The target was a KTSC domain-containing protein from an unclassified Caudoviricetes virus, possibly one domain of the full protein: MALPGEMLKVTFPAKIYIASTMYEFSVELDYTFWEDGSYTTFQVRMLVPGWPESVFPLQFKESLLKDQNFKSQMTKHIQKVRHYELNGG

The starting design was a 90-residue minibinder: LSRIQRLIAEYEEAKRNIAAGNFHYAGKPEPTETEKQGARYILGLKIYERAHERLADLRADGDGDADDIVLAEQLKQQIRQEIQQLEQQQ

A model of the two together, with the target as the first chain:
Amino acid sequence: MALPGEMLKVTFPAKIYIASTMYEFSVELDYTFWEDGSYTTFQVRMLVPGWPESVFPLQFKESLLKDQNFKSQMTKHIQKVRHYELNGG
Amino acid sequence: LSRIQRLIAEYEEAKRNIAAGNFHYAGKPEPTETEKQGARYILGLKIYERAHERLADLRADGDGDADDIVLAEQLKQQIRQEIQQLEQQQ
């Protein structure tokens, strides 16, 4: 079980639509989880086989972390991991 | 068209759609230039991944089309250069 303030990682799929084409990409998120159920994010990366570990450009990272859909996905996956750890699955 | 030729065409069309603002994470109607640049970053890496995988398959096949190998290498290099340019604009 992760301790409050500990640096944690979660990986989840994210989506972008360009015209009608959906592109799914893997995101790795560095975060810390607090006892009140909140979290703080520190880094977001796109995981791409064949490419060195990618860190989004700073301005785009800031825009992405503020996007309500992306925030909802972050919260969903962080809470899922936390729920699993607290309840055994 | 070969799989690489289709991928090249997809990449070029997707770039045009991003420039026109025809993309979204959650239906946002008027993306900023920063969001367009981020979309270009995501697109470039996804297409690079597919070109990388196809190139590996072509090389492993032994009978892989030499023209397609060249095109895949060129696409990967083009994307690498364009990503570097996007990073410099930040």

The site on the target spanned strands bearing Ile16, Tyr17, Ile18, Tyr23, Phe25 and Met46, a loop running through Val48, Trp51 and Phe56, and a helix carrying Phe60. The binder met it mainly with its second helix and the preceding loop. All structures and binding effects here were computed, not observed.

The first round put tyrosine in place of Glu35 and histidine in place of Ile42, both in the binder's second helix. Glu35 had grazed target Phe60 and Ser63, while Ile42 had rested against target Ile16, Phe25, Met46, Phe56 and Phe60. The pair was predicted to hurt binding badly. Tyr35 made only glancing contact, and His42 kept just target Phe25 and Met46. A polar ring probably suited this oily pocket poorly.

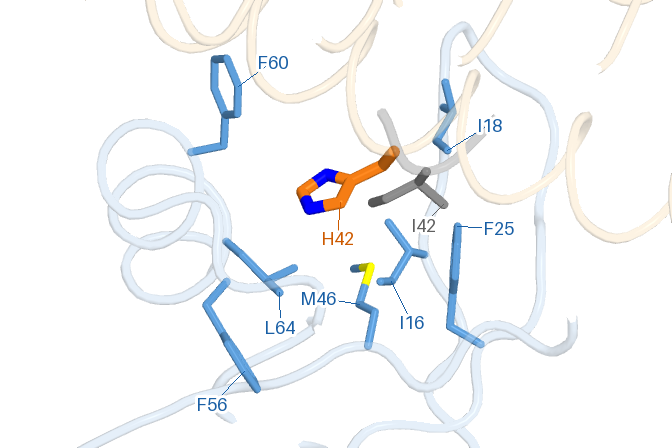
Histidine (orange) in place of Ile42 (gray), with target residues in blue, including Phe25, Met46 and Phe56. In every panel, a dashed line is a polar contact in that particular model; the text counts only contacts that most of the models share.

Next came aspartate in place of loop residue Glu30, which had no steady partner, and tryptophan in place of second-helix Tyr48, which lay against target Trp51. The computed verdict was a gain, and this design became the current lead. Asp30 made no lasting contact either, but Trp48 covered target Val48, Gly50 and Trp51. Its broader ring was the likelier contributor, though neither swap was tried alone.

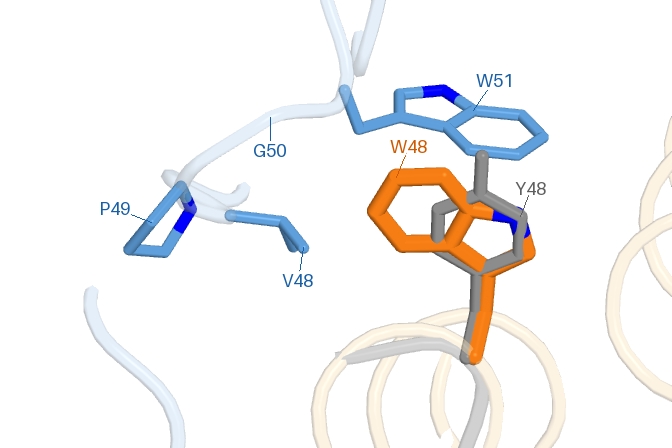
Tryptophan in place of Tyr48, beside target Val48, Gly50 and Trp51.

The third round put serine in place of loop residue Asn22 and isoleucine in place of both Tyr41 and Glu49 in the second helix. Asn22 had shared a backbone hydrogen bond with target Ala19. Tyr41 had touched target Ser54, Phe56 and Pro57 and bonded to the Val55 backbone, and Glu49 had met target Val48 and Pro49. The swaps were predicted to destabilize the complex severely. No reliable binding arrangement emerged, leaving no contacts to explain why.

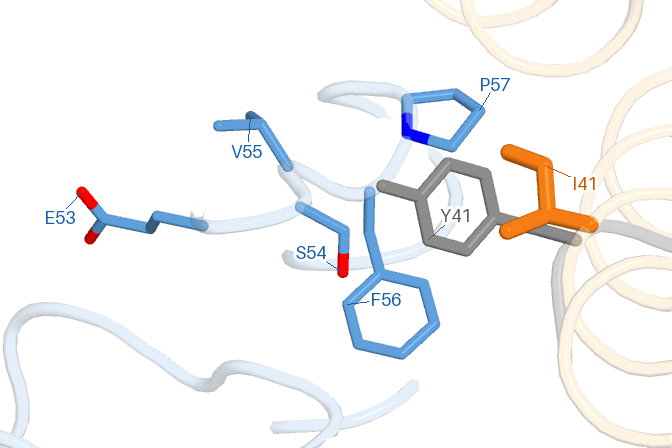
Isoleucine in place of Tyr41, with target Ser54, Val55, Phe56 and Pro57.

Glutamate was then tried in place of second-helix Lys46, with histidine in place of terminal Gln90. Lys46 had lain along target Tyr23, Glu24, Phe25 and Met46, hydrogen-bonding to the Glu24 backbone. Gln90 had touched target Pro57 and bonded to the Gln59 backbone. The modelled binder probably held less tightly. Both bonds vanished, leaving Glu46 with target Tyr23 and His90 with target Pro57. A carboxylate cannot donate a hydrogen bond as lysine does, which may explain part of the loss.

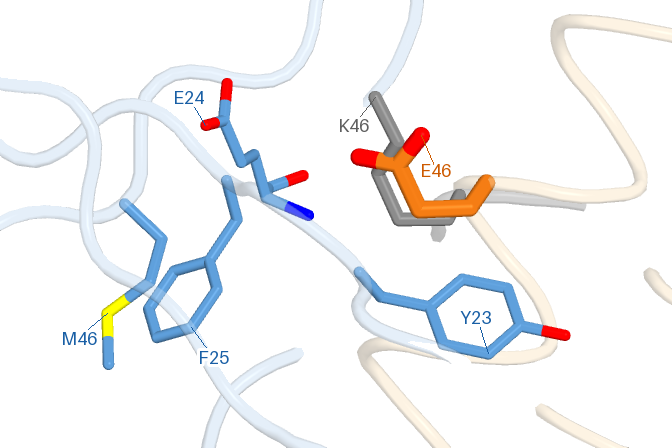
Glutamate in place of Lys46, near target Tyr23, Glu24, Phe25 and Met46.

Round five put valine in place of Ala39 and isoleucine in place of Leu45, both in the second helix. Ala39 had brushed target Ile16, and Leu45 had nestled among target Met46, Val48 and Trp51. In the prediction, this seemed to hurt binding. Ile45 kept all three partners and Val39 reached target Ile18, although two contacts elsewhere lapsed. The local packing offered little explanation, but side chains branched next to the backbone can sit awkwardly in helices.

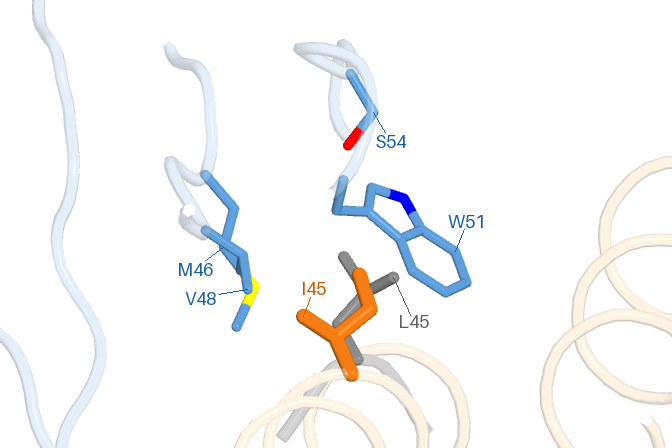
Isoleucine in place of Leu45, among target Met46, Val48 and Trp51.

The sixth round brought leucine in place of first-helix Asn17, methionine in place of Asn22 and tryptophan in place of third-helix Ile83. Both asparagines had touched target Ala19, and Ile83 had met target Trp51. The predicted verdict was a large loss. Leu17 shifted to target Ile18, Met22 kept only the backbone bond, and Trp83 still met target Trp51. Poorer packing around target Ala19 may have contributed, but hardly accounted for so large a drop.

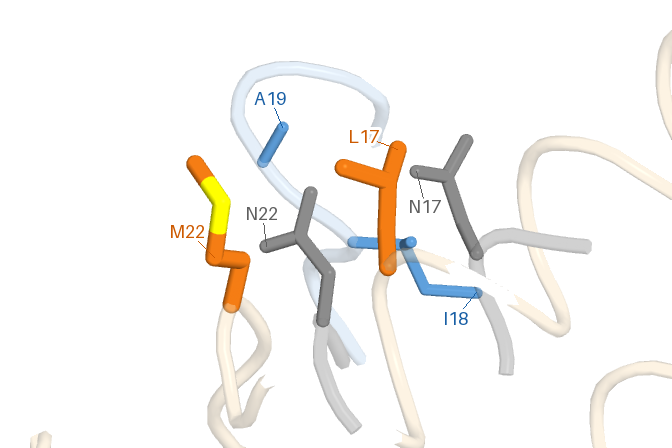
Methionine in place of Asn22 and leucine in place of Asn17, by target Ile18 and Ala19.

Round seven put alanine in place of Ile42, valine in place of Lys46 and leucine in place of third-helix Arg80. The first two had occupied the target's pocket and adjoining strand, and Arg80 had leaned on target Trp51. The computed outcome was a less stable complex. Leu80 retained its partner, but Ala42 reached only target Phe25, and Val46 lost the hydrogen bond and touched only target Tyr23 and Phe25. The shorter side chains probably left the interface underfilled.

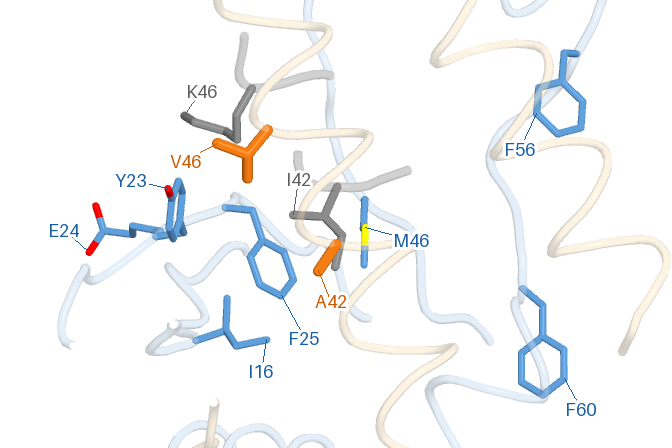
Alanine in place of Ile42 and valine in place of Lys46, facing target Tyr23, Phe25 and Met46.

Histidine in place of the pocket residue Ile42 returned, now with isoleucine in place of neighboring Leu43, which had touched target Ile18 and Tyr23. The binder was predicted to hold far less tightly. Ile43 preserved both contacts, while His42 met target Phe25, Phe60 and Leu64 but missed Ile16, Met46 and Phe56. A second large loss with histidine strengthened the inference that the pocket preferred a nonpolar occupant.

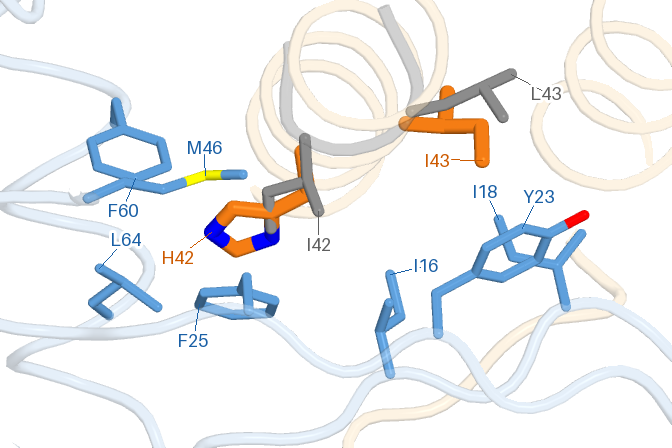
Histidine in place of Ile42 and isoleucine in place of Leu43, with target Ile18, Tyr23, Phe25 and Phe60.

The ninth round put glycine in place of Glu35, serine in place of Ala39 and lysine in place of third-helix Glu87. The first two had only skimmed the target, and Glu87 had no steady partner. The set appeared binding-neutral in the model. Gly35 and Ser39 stayed marginal, while Lys87 formed a salt bridge with target Glu53. Surface ion pairs often add little, and lost contacts with target Pro49 and Gln59 may have offset this one.

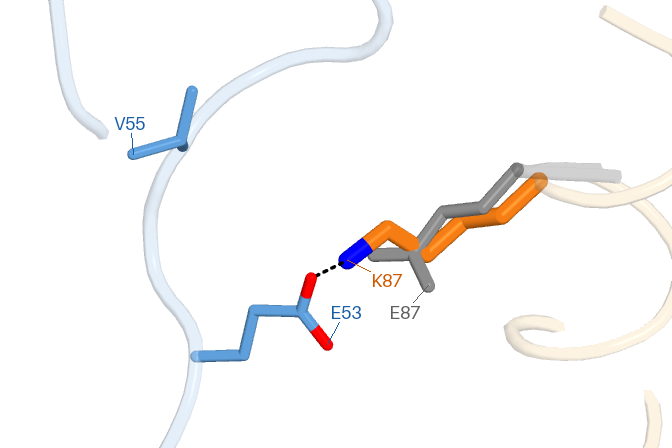
Lysine in place of Glu87, near target Glu53 and Val55.

Phenylalanine then went in place of both first-helix Glu10, which had hydrogen-bonded to target Tyr23, and second-helix Gly38, which had grazed target Phe60. The computed verdict was a heavy loss. Phe38 pressed against target Phe60 and Leu64, but Phe10 found no stable contact, and binder Asn22 and His24 lost their backbone bonds to target Ala19 and Tyr17. Added bulk may have pried the binder's loop from the target's strand edge.

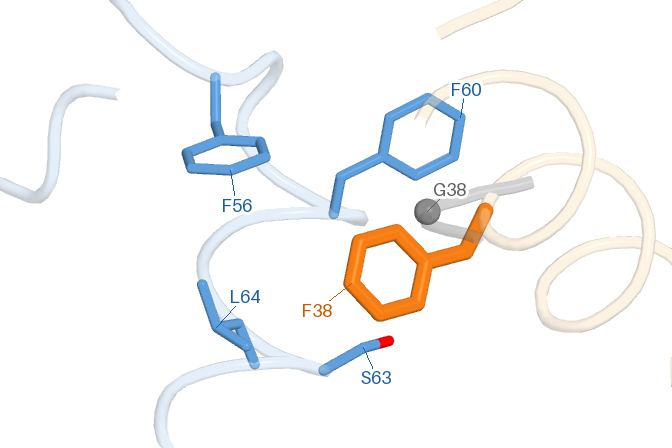
Phenylalanine in place of Gly38, beside target Phe60 and Leu64.

Round eleven tried histidine in place of Asn17, which had touched target Ala19, and glutamine in place of Glu49, which had touched target Val48 and Pro49. The predicted stability of the complex was essentially unchanged. His17 added target Ile18 to its contacts, while Gln49 kept only target Val48. Both positions seemed to tolerate another polar residue, unless small effects cancelled.

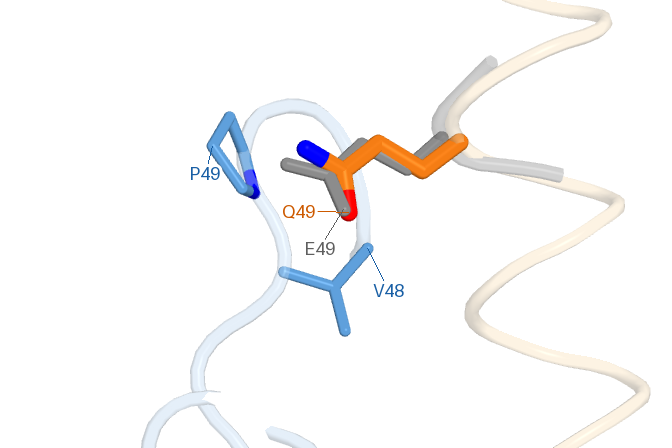
Glutamine in place of Glu49, next to target Val48 and Pro49.

Next, valine went in place of the pocket residue Ile42 and tryptophan in place of second-helix His52, which had brushed target Pro49 and Gly50. The modelled binder probably bound less tightly. Trp52 settled more closely on both partners, but Val42 fell short of target Ile16 and Phe60. As with alanine, a smaller side chain likely filled the pocket less well.

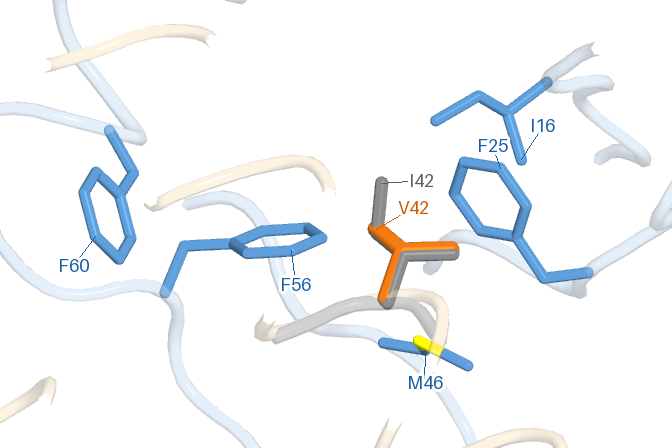
Valine in place of Ile42, among target Ile16, Phe25, Met46, Phe56 and Phe60.

The thirteenth round put glutamine in place of Glu35, at the fringe near target Ser63, and proline in place of Lys46, which had bonded to the backbone of target Glu24. The pair was predicted to hurt binding greatly. Gln35 gained a hydrogen bond to target Ser63, but Pro46 touched only target Met46, and binder Trp48 and Arg50 each lost a contact. Proline could not replace lysine's bond and probably distorted the helix as well.

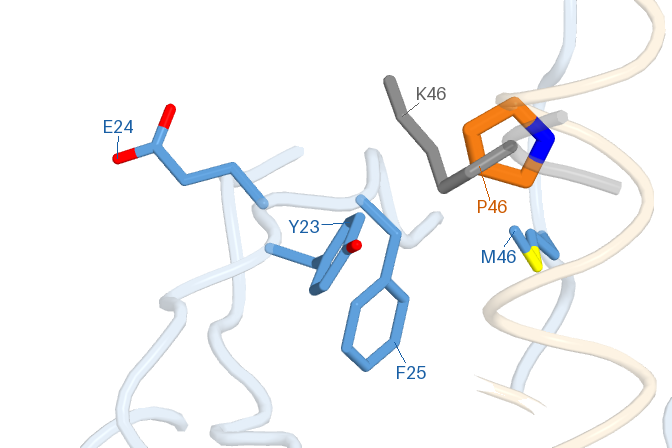
Proline in place of Lys46, opposite target Tyr23, Glu24, Phe25 and Met46.

Round fourteen brought phenylalanine in place of loop residue Tyr25, valine in place of Gly38 and leucine in place of Glu87. Tyr25 had touched target Ile16 and Phe60, Gly38 had skimmed target Phe60, and Glu87 had lacked a steady partner. The predicted verdict was a gain, making this the current lead.

The binder's new Phe25 met target Ile16, Phe25, Leu64 and Asp67, with a backbone hydrogen bond to Asn69. Val38 rested on target Phe60 and Leu87 on target Pro57. Binder Gln37, Tyr41 and Gln90 also reached target Phe60, while Thr34 and Ile42 released it and Ile42 left target Ile16. Shedding a hydroxyl and adding modest nonpolar bulk plausibly improved the fit, though no swap could be credited alone.

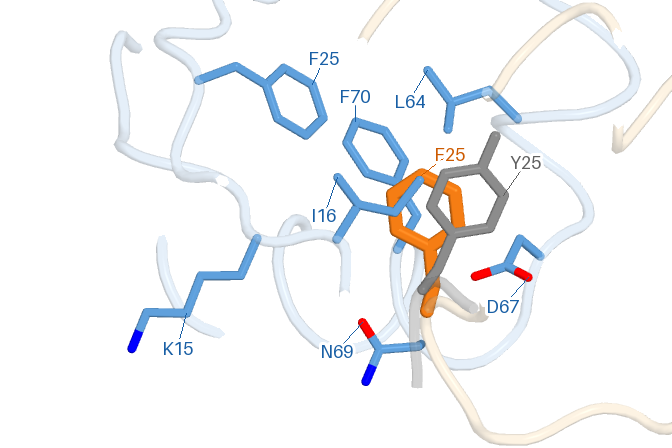
Phenylalanine in place of Tyr25, with target Ile16, Phe25, Leu64, Asp67 and Asn69.

Leucine was then tried in place of Gln37 and glutamine in place of Arg50, both in the second helix. Gln37 had lain against target Phe60, and Arg50 had just brushed target Tyr23. The pair was computed to stabilize the complex and was carried into the current lead. Both positions kept their partners, while binder Tyr41 gained a hydrogen bond to the backbone of target Ser54 and left Pro57. Leucine probably suited the aromatic face better than an amide had.

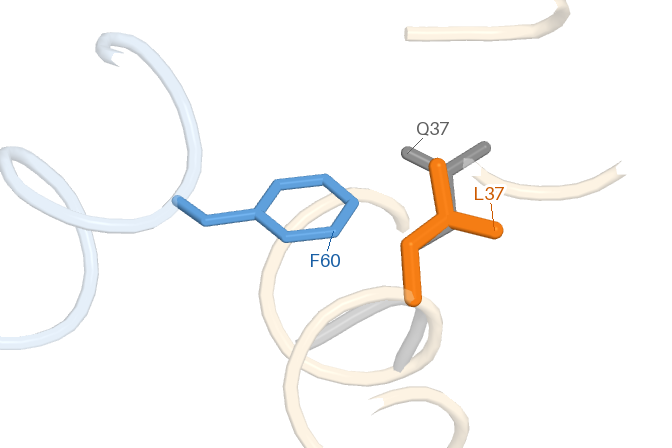
Leucine in place of Gln37, beside target Phe60.

Round sixteen put threonine in place of Tyr41 and tyrosine in place of Ile83. Tyr41 had bonded to the backbones of target Ser54 and Val55 while contacting Ser54, Phe56 and Phe60, and Ile83 had touched target Trp51. The binder was expected to hold far less tightly. Tyr83 kept its partner and binder Arg80 gained a salt bridge to target Glu53, but Thr41 lost both hydrogen bonds, retaining only target Phe56 and Phe60. Threonine was probably too short to span the gap.

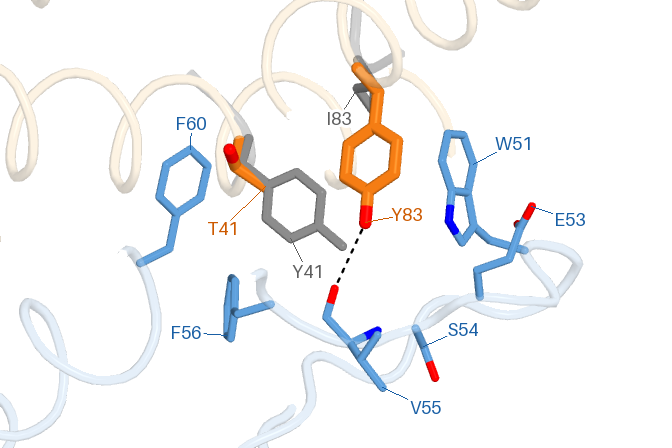
Threonine in place of Tyr41 and tyrosine in place of Ile83, with target Trp51, Ser54, Val55, Phe56 and Phe60.

The best design came from round fifteen and carried Phe25, Asp30, Leu37, Val38, Trp48, Gln50 and Leu87. It had a confidently modelled interface and was predicted to bind far better than the start.

Its sequence was: LSRIQRLIAEYEEAKRNIAAGNFHFAGKPDPTETEKLVARYILGLKIWEQAHERLADLRADGDGDADDIVLAEQLKQQIRQEIQQLLQQQ

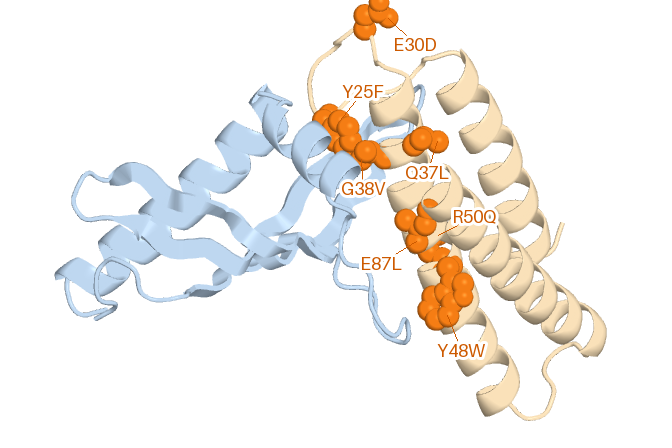
The whole final complex, with the target pale blue, the binder pale orange and side chains that differ from the start as orange spheres.

Because swaps always came in groups, preferences at single positions remained inferences. The predictions favored a binder whose second helix offered isoleucine at 42 to the pocket of target Phe25, Met46 and Phe56, flanked by leucines at 43 and 45. They favored long hydrogen-bonding side chains, Tyr41 and Lys46, that could lie across nonpolar surface and reach the target's backbone. Elsewhere they favored tryptophan at 48 against target Trp51, moderate nonpolar residues at 37, 38 and 87 around target Phe60 and Pro57, and phenylalanine at 25 near target Leu64.

They disfavored designs with a smaller or polar residue at 42, shorter side chains at 41 or 46, proline within the second helix, or large aromatics at 83 or at 10 and 38 together. They also favored preserving the backbone bonds from binder Asn22 and His24 to the target's strand edge, and new polar contacts at the rim did not make up for a disrupted core.